# Mutating a minibinder against a bacterial short-chain dehydrogenase

The target was a bacterial short-chain dehydrogenase.

Target sequence: MSGNTILVTGGASGIGLALAERFLKAGNTVINVSSGLAFTPMASAPVYSATKAAIHSFTMSLRYQAQKQNINVIEVAPPAVNTDLGGVGLHTFGEPLDDFADAVFAGFERNQLEIGYRMSERALRLSRDEIDETFQALNDRISGANH

Starting minibinder: SNEDAVRAVANTVRFPILMVRLAEAAEDDEEERERILDEMRDVGNDLVRRMREVGEAPYIPEFVQIVQKPNGVYVFSFDDDGVSIEFFEDDDDN

Here is the predicted structure of the unmutated complex.
């Protein structure tokens, strides 16, 4: 493929543009974005956490089914500074955006199916007992901060 | 409301189904592609609206969903205003 050009003008998010640039040269891939809240929900946002759990679970089944269509389905759990595991909406995602995008694409090149970065990588790898501990600690901290 | 919560979860699952359909769609079948994109727009906007009505914080992160195709990459950006769709064409210069 000679000469890659991004034809969509000016409206792209930094994250979306960074990922798009890296994925322009690969086959058919669906990237479902989840969150550490899929594994350690935030009790004050149960519906939001449920949507992230639904995305995670559904992506596993979708990946299996989509193999027959030669479509790669990967899950990316972006980090949020203190928000995916420790706090809600406390920061903007993406600094530095290039480091995150590089990490996601490197994971993809290593055939990782579920890719995190920093704290979200930890969330993806928690054992069942670690989930219980992390869930309690997260929600105790949030509850204490809201008193 | 309960209905808003149920619909938000349903839309969360519906959107990835449409992402796979978009990835499957033939590159030259413009009518099918536009039909899928229209439905994705409707589902994504309804998801954001339902989450706003649920009233949690956070209700929508500033994240994206991505469908890579041989001719380019679709980026679906979710924010407080709904879903926006961008296509980054892989320009194989002729």
């Amino acid at each position: 493929m000679s000469g890659n050009t991004i034809l969509v003008t000016g409206g792209a998010s930094g994250i979306g543009l960074a990922l798009a640039e890296r994925f322009l040269k690969a086959g058919n891939t669906v990237i479902n974005v989840s969150s550490g809240l899929a594994f350690t929900p935030m009790a004050s946002a149960p519906v939001y956490s449920a949507t992230k759990a639904a995305i995670h679970s559904f992506t596993m089944s979708l990946r299996y089914q989509a193999q027959k269509q030669n479509i790669n389905v990967i899950e990316v759990a972006p980090p949020a500074v203190n928000t995916d595991l420790g706090g809600v909406g406390l920061h903007t995602f993406g600094e530095p955006l290039d480091d995150f995008a590089d990490a996601v694409f490197a994971g993809f090149e290593r055939n990782q199916l579920e890719i995190g970065y920093r704290m979200s990588e930890r969330a993806l790898r928690l054992s069942r007992d670690e989930i219980d501990e992390t869930f309690q600690a997260l929600n105790d901290r949030i509850s204490g901060a809201n008193h | 409301s309960n209905e808003d919560a149920v619909r938000a979860v349903a839309n969360t699952v519906r959107f990835p189904i449409l992402m796979v359909r978009l990835a499957e769609a033939a590159e030259d079948d413009e009518e099918e592609r536009e039909r899928i994109l229209d439905e994705m727009r409707d589902v994504g906007n309804d998801l954001v609206r339902r989450m706003r009505e649920v009233g949690e914080a956070p209700y929508i992160p500033e994240f994206v969903q991505i469908v890579q195709k041989p001719n380019g990459v679709y980026v679906f950006s979710f924010d407080d205003d709904g879903v926006s769709i961008e296509f980054f064409e892989d320009d194989d210069d002729n």

All structures and binding outcomes here were computed, and none was measured experimentally.

## Trial 1: E89P

After E89P, the binder was predicted to hold the target about as tightly as the starting design, which remained the template. Glu89, on the binder's third strand, only grazed target Thr5 and Leu24, and proline still brushed Leu24. Binder Val73 lost touch with target Phe23, at no evident cost.

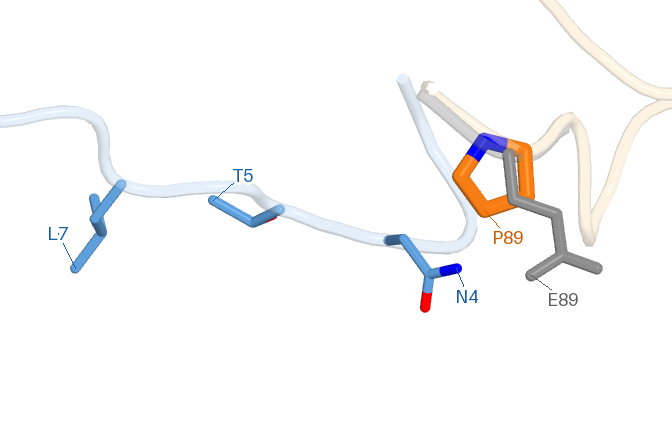
E89P near target Asn4, Thr5 and Leu7, with the old side chain gray, the new one orange and target residues blue. Throughout, dashed lines are the polar contacts of just the one model drawn; the description keeps to bonds found in a majority of the models.

## Trial 2: E24Q

E24Q was predicted to strengthen binding and became the template. On the binder's first helix, Glu24 had hydrogen-bonded to target Gln69 and rested against Ile71; glutamine kept only the Ile71 contact. The binder also shifted, bringing its Tyr59 against target Ala45 and Tyr48 and its Glu62 against Tyr48, while giving up contacts with Pro46 and Val47. A neutral amide may have sat more comfortably beside isoleucine than a charge, though the gain could also have come from the repositioning.

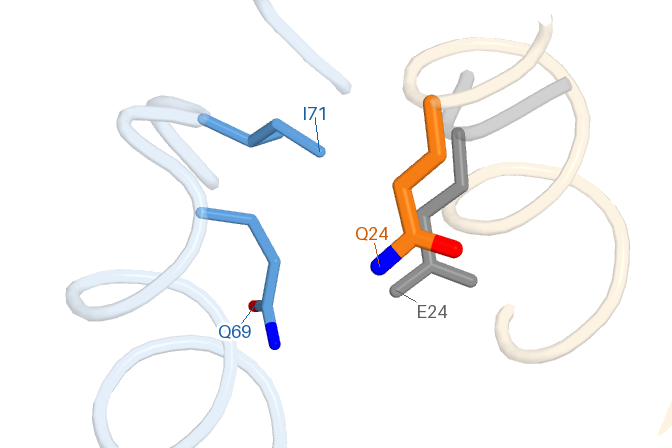
E24Q with target Gln69 and Ile71.

## Trial 3: M19V+Q24Y+P70Q+F87T

For M19V+Q24Y+P70Q+F87T, the predicted outcome was a loss of affinity, so the template stayed. Tyr24 restored the hydrogen bond to target Gln69, but the shorter Val19 no longer reached target Val30. Gln70 and Thr87 lost the faint contacts of their predecessors. The binder moved, and its Gln65 lost a hydrogen bond to the backbone of target Val33. No single mutation could be blamed.

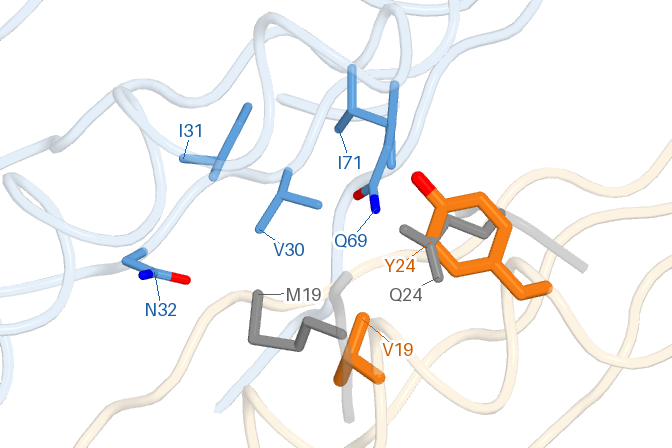
Q24Y and M19V with target Val30, Ile31, Asn32, Gln69 and Ile71.

## Trial 4: E56Y

The computed call on E56Y was worse, and it was dropped. Glu56, in the binder's third helix, had hydrogen-bonded to the backbone of target Val47 and Tyr48. Tyrosine lay against Ala45, Val47 and Tyr48 but made no such bonds. Backbone NH groups near the start of a helix are natural partners for a carboxylate, and an aromatic ring was probably a poor substitute.

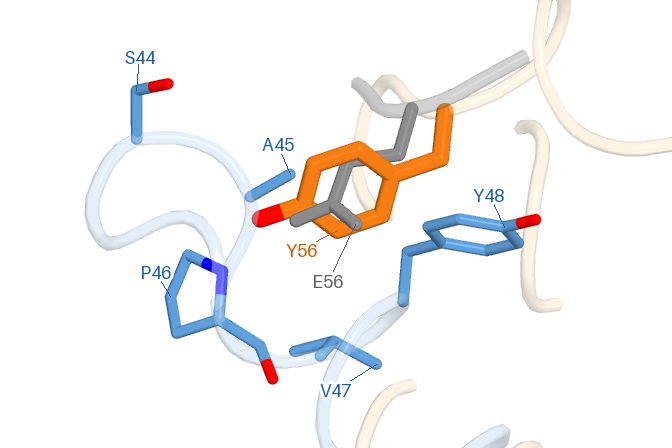
E56Y beside target Ser44 through Tyr48.

## Trial 5: P58D

With P58D, the modelled binder bound just as the template did, and proline was kept. In the third helix, Pro58 had skimmed target Leu85 and Gly86, whereas aspartate skimmed Asn82. Binder Glu62 picked up target Val81. Position 58 seemed too lightly engaged for the swap to matter.

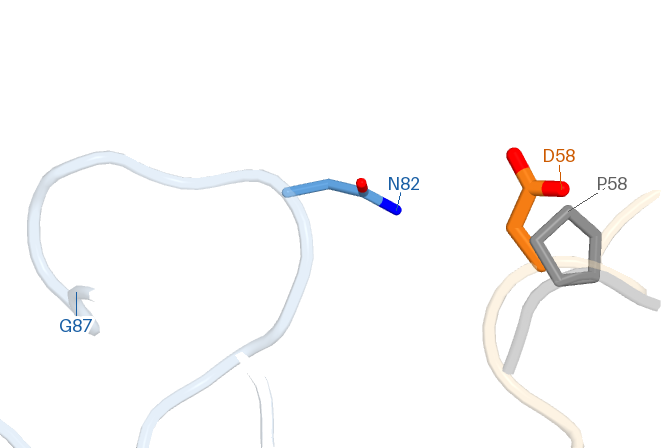
P58D near target Asn82 and Gly87.

## Trial 6: V13I+I17Y+F63W+F78Y

After V13I+I17Y+F63W+F78Y, the binder was expected to hold on more loosely, and the set was discarded. Ile13 added target Ala54 to its Phe58 contact, Tyr17 stayed on Phe58, and position 78 remained off the interface. Loop residue Phe63 had nestled against target Tyr48, Thr51 and Lys52, but tryptophan only grazed Lys52. Neighboring Glu62 lost both its Tyr48 contact and its backbone hydrogen bond to Lys52. The larger ring may have unseated this loop, although it was never tested alone.

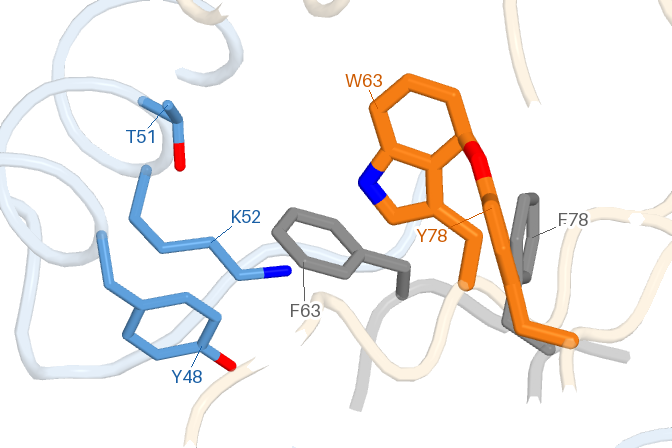
F63W and F78Y, with target Tyr48, Thr51 and Lys52.

## Trial 7: S77D

The calculations indicated that S77D would weaken binding, so serine stayed. Ser77, on the second strand, had sat lightly against target Gly11, Ala12 and Ser13; aspartate brushed only Ala12. The binder shifted, separating its Pro16 from target Asn32 and its Glu62 from Tyr48 and Lys52. Perhaps this target loop had little room for a larger, charged group.

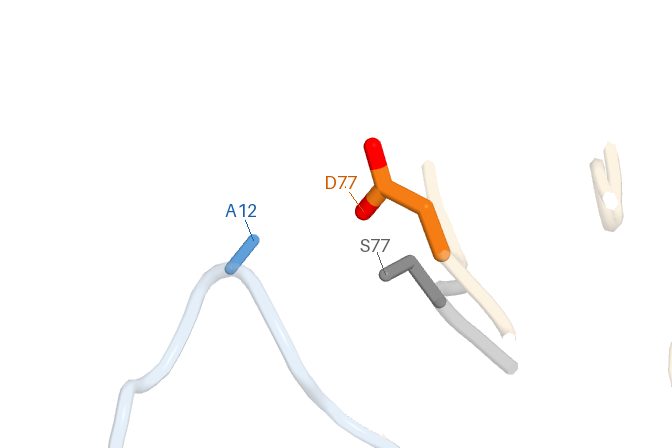
S77D near target Ala12, with the old binder superimposed on the new pose.

## Trial 8: V20I

For V20I, the prediction was no change in affinity, and the template stood. Val20, on the first helix, touched target Leu62, and isoleucine reached Val30 and Ile71 as well. This hydrophobic patch accepted the extra carbon without rewarding it.

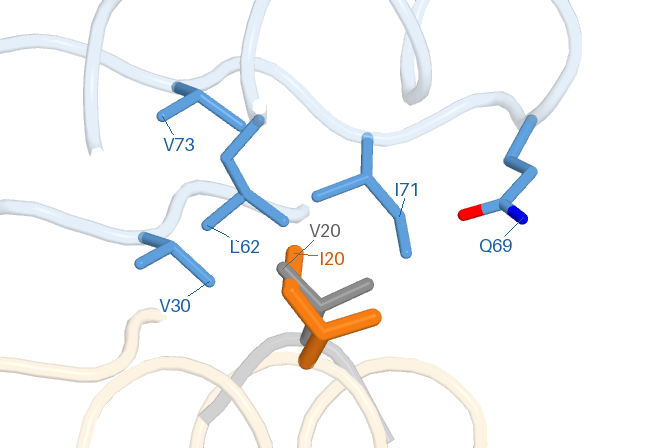
V20I among target Val30, Leu62, Gln69, Ile71 and Val73.

## Trial 9: Q68V

The computed call on Q68V was better, and it joined E24Q in the template. Gln68, on the first strand, had hydrogen-bonded to target Thr29 and to the backbone of Phe23 and Lys25. Valine gave up those side-chain bonds, kept the main-chain pairing with Thr29, and fitted against Phe23, Ala26 and Thr29. Binder Pro70 also met target Asn28, and binder Asp90 formed a salt bridge with target Lys25. Valine favors strands and sheds water more cheaply than an amide, which plausibly outweighed the lost bonds.

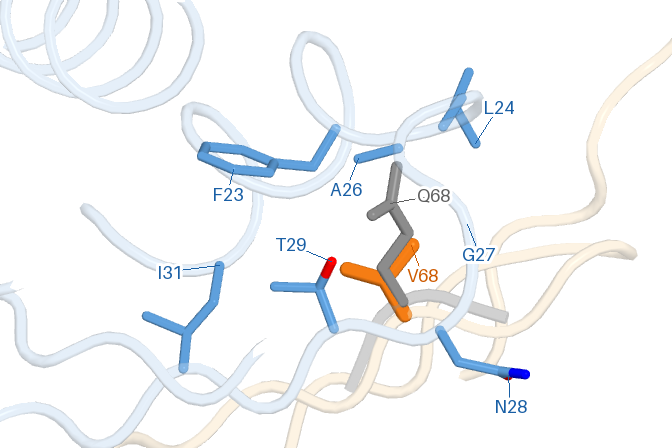
Q68V with target Phe23, Ala26, Thr29 and their neighbors.

## Trial 10: E62H

With E62H, predicted binding matched the template's, and the mutation was not adopted here. Like glutamate, histidine at this loop position leaned on target Tyr48 and kept the backbone hydrogen bond to Lys52. The negative charge appeared dispensable.

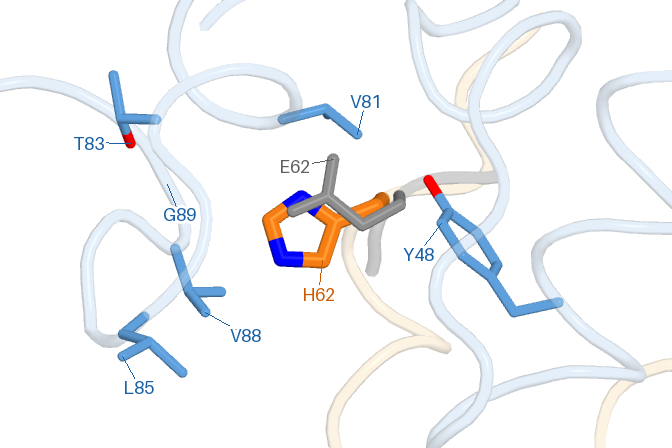
E62H with target Tyr48, Val81, Thr83 and Leu85.

## Trial 11: T12I

After T12I, the modelled grip was about as tight as before, so threonine stayed. Thr12, on the first helix, touched target Thr51, and isoleucine extended to Ile55. Binder Val9 meanwhile lost target Ala50, so the new hydrophobic contact may simply have replaced another.

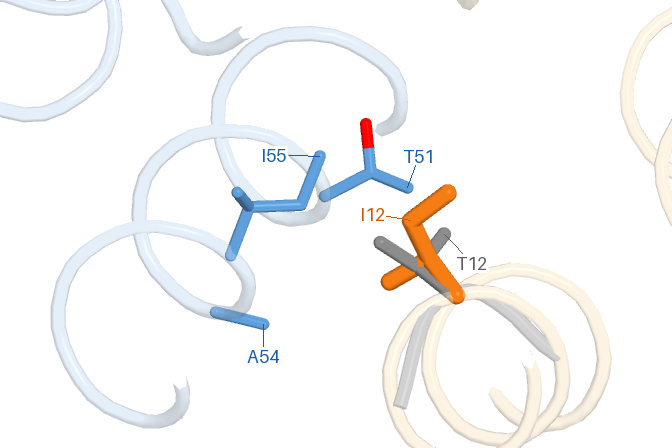
T12I with target Thr51, Ala54 and Ile55.

## Trial 12: M19Q+V20L+E27R+F88Q

M19Q+V20L+E27R+F88Q was predicted to weaken binding and was set aside. Gln19 stayed against target Val30 and added hydrogen bonds to Asn32 and the Ile31 backbone. Leu20 added Ile71 to its Leu62 contact, and position 27 had no lasting contact either way. On the third strand, Phe88 had covered target Ala12, Leu17 and Ala20, whereas glutamine made only glancing contacts. Uncovering that nonpolar surface was a plausible cause, though the mutations were not separated.

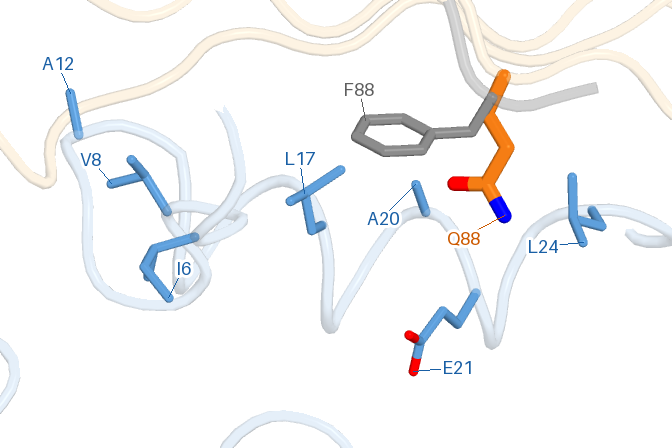
F88Q with target Ala12, Leu17, Ala20 and surrounding residues.

## Trial 13: E62K

For E62K, the predicted outcome was a loss of affinity, and it was not kept. Lysine lost the Tyr48 contact and the backbone bond to Lys52 that both glutamate and histidine had made, and merely brushed target Thr83. Binder Phe63 also came away from target Tyr48 and Thr51. Since histidine was tolerated, losing the acid was an unlikely explanation; repulsion from target Lys52 fitted better.

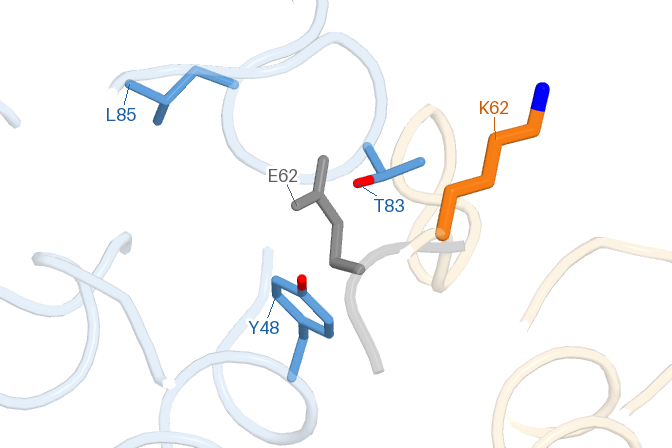
E62K with target Tyr48, Thr83 and Leu85.

## Trial 14: V13L+P16L+Y59F+E62H

The computed call on V13L+P16L+Y59F+E62H was better, and the whole set entered the template. On the first helix, Leu13 added target Ala54 to its Phe58 contact, and Leu16 added Ile55 to Asn32 and Phe58. Replacing proline may also have steadied that helix. Phe59 kept target Ala45 and Tyr48 and reached Met42, while His62 preserved glutamate's contacts. E62H alone had made no difference, so the gain probably came from the added hydrophobic contact, though no individual mutation could be credited.

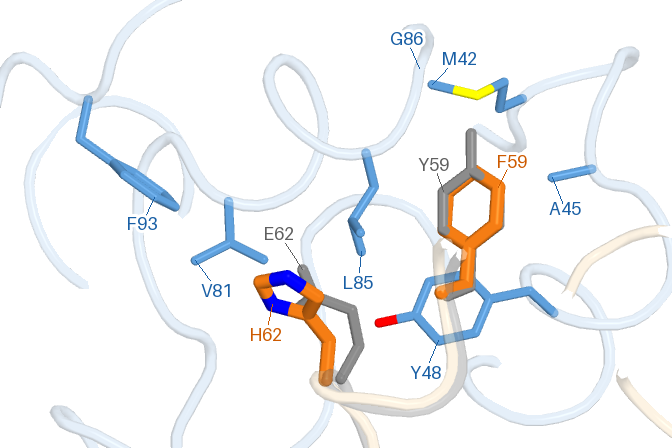
Y59F and E62H with target Met42, Ala45, Tyr48 and nearby residues.

## Trial 15: K69R

With K69R, the binder was predicted to bind just like the template, which was retained. Lys69, on the first strand, had grazed target Leu24, Gly27 and Asn28, and arginine hydrogen-bonded to Asn28. The bond may have been worth little because water could satisfy the same groups.

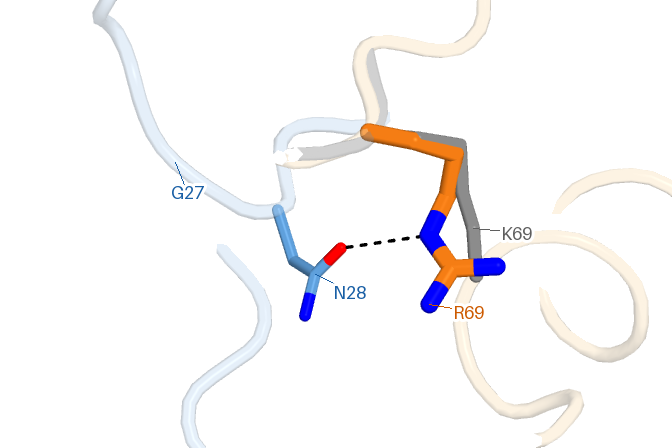
K69R near target Gly27 and Asn28.

## Trial 16: M19L+V68I+S77T+D90E

After M19L+V68I+S77T+D90E, the binder was expected to hold on more loosely, and the template stayed. Leu19 kept target Val30, and Ile68 traded Ala26 for Ile31 while still pairing with Thr29. Thr77 touched target Ala12 but lacked the hydrogen bond that Ser77 now made to the Ser13 backbone. Glu90 lost aspartate's salt bridge to target Lys25. These conservative swaps may have spoiled interactions needing an exact fit, but their separate effects were unknown.

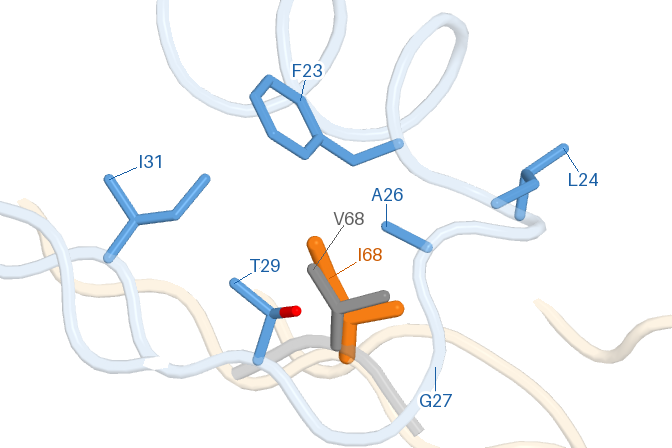
V68I with target Phe23, Ala26, Thr29, Ile31 and their neighbors.

## Trial 17: V68N

V68N was predicted to weaken binding, so valine stayed. Asparagine kept the main-chain pairing with target Thr29 and hydrogen-bonded to the backbone of Phe23 and Gly27, but lost the Ala26 contact. Both amides at this position made more hydrogen bonds than valine yet fared worse, suggesting that the site preferred a compact nonpolar side chain.

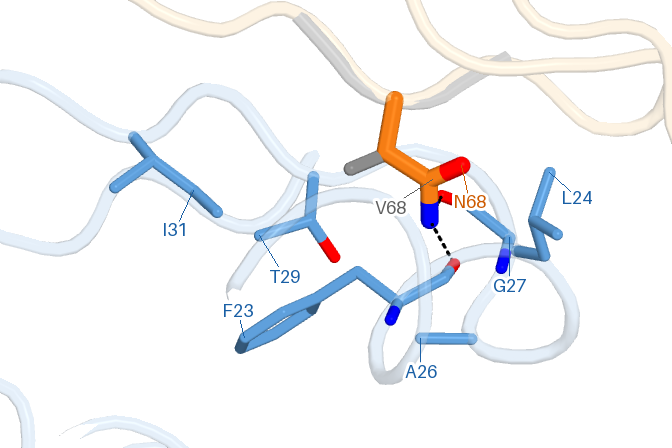
V68N with target Phe23, Ala26, Gly27, Thr29 and their neighbors.

## The best design

The best design came from trial 14 and carried V13L+P16L+E24Q+Y59F+E62H+Q68V. Its predicted binding was far better than that of the starting design, and its interface was modelled with confidence.

Final sequence: SNEDAVRAVANTLRFLILMVRLAQAAEDDEEERERILDEMRDVGNDLVRRMREVGEAPFIPHFVQIVVKPNGVYVFSFDDDGVSIEFFEDDDDN

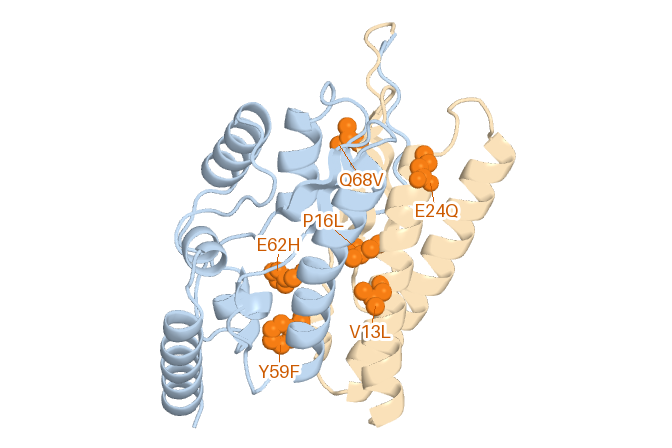
The final complex, with the target pale blue, the binder pale orange and side chains that differ from the start as orange spheres.

## What this target wants from a binder

The predictions favored a largely hydrophobic first helix, with binder Leu13, Leu16 and Ile17 gathered on target Phe58, Met19 on Val30 and Val20 on Leu62. Enlarging position 12 or 20 alone brought nothing. At position 24, glutamine was preferred to glutamate, and in the final model it hydrogen-bonded to target Gln69.

Around target Tyr48, they favored a carboxylate at binder position 56 to engage the backbone, with histidine or glutamate at 62. Phe59 and Phe63 supplied aromatic contact there in the best design.

Along the binder's strands, Ile66 and Val68 paired through the main chain with target Ile31 and Thr29, and valine was the favored side chain at 68. Ser77 bonded to the target Ser13 backbone, Phe88 covered target Leu17 and Ala20, and nearby Asp90 and Asp92 formed salt bridges to target Lys25.

The clearest substitutions to avoid were tyrosine at 56, lysine at 62, an amide at 68 and aspartate at 77. Tryptophan at 63, glutamine at 88 and glutamate at 90 were suspect only as members of unsuccessful sets. Overall, the predictions favored well-fitted nonpolar contact with a few well-placed polar anchors, and an extra hydrogen bond was no guarantee of improvement.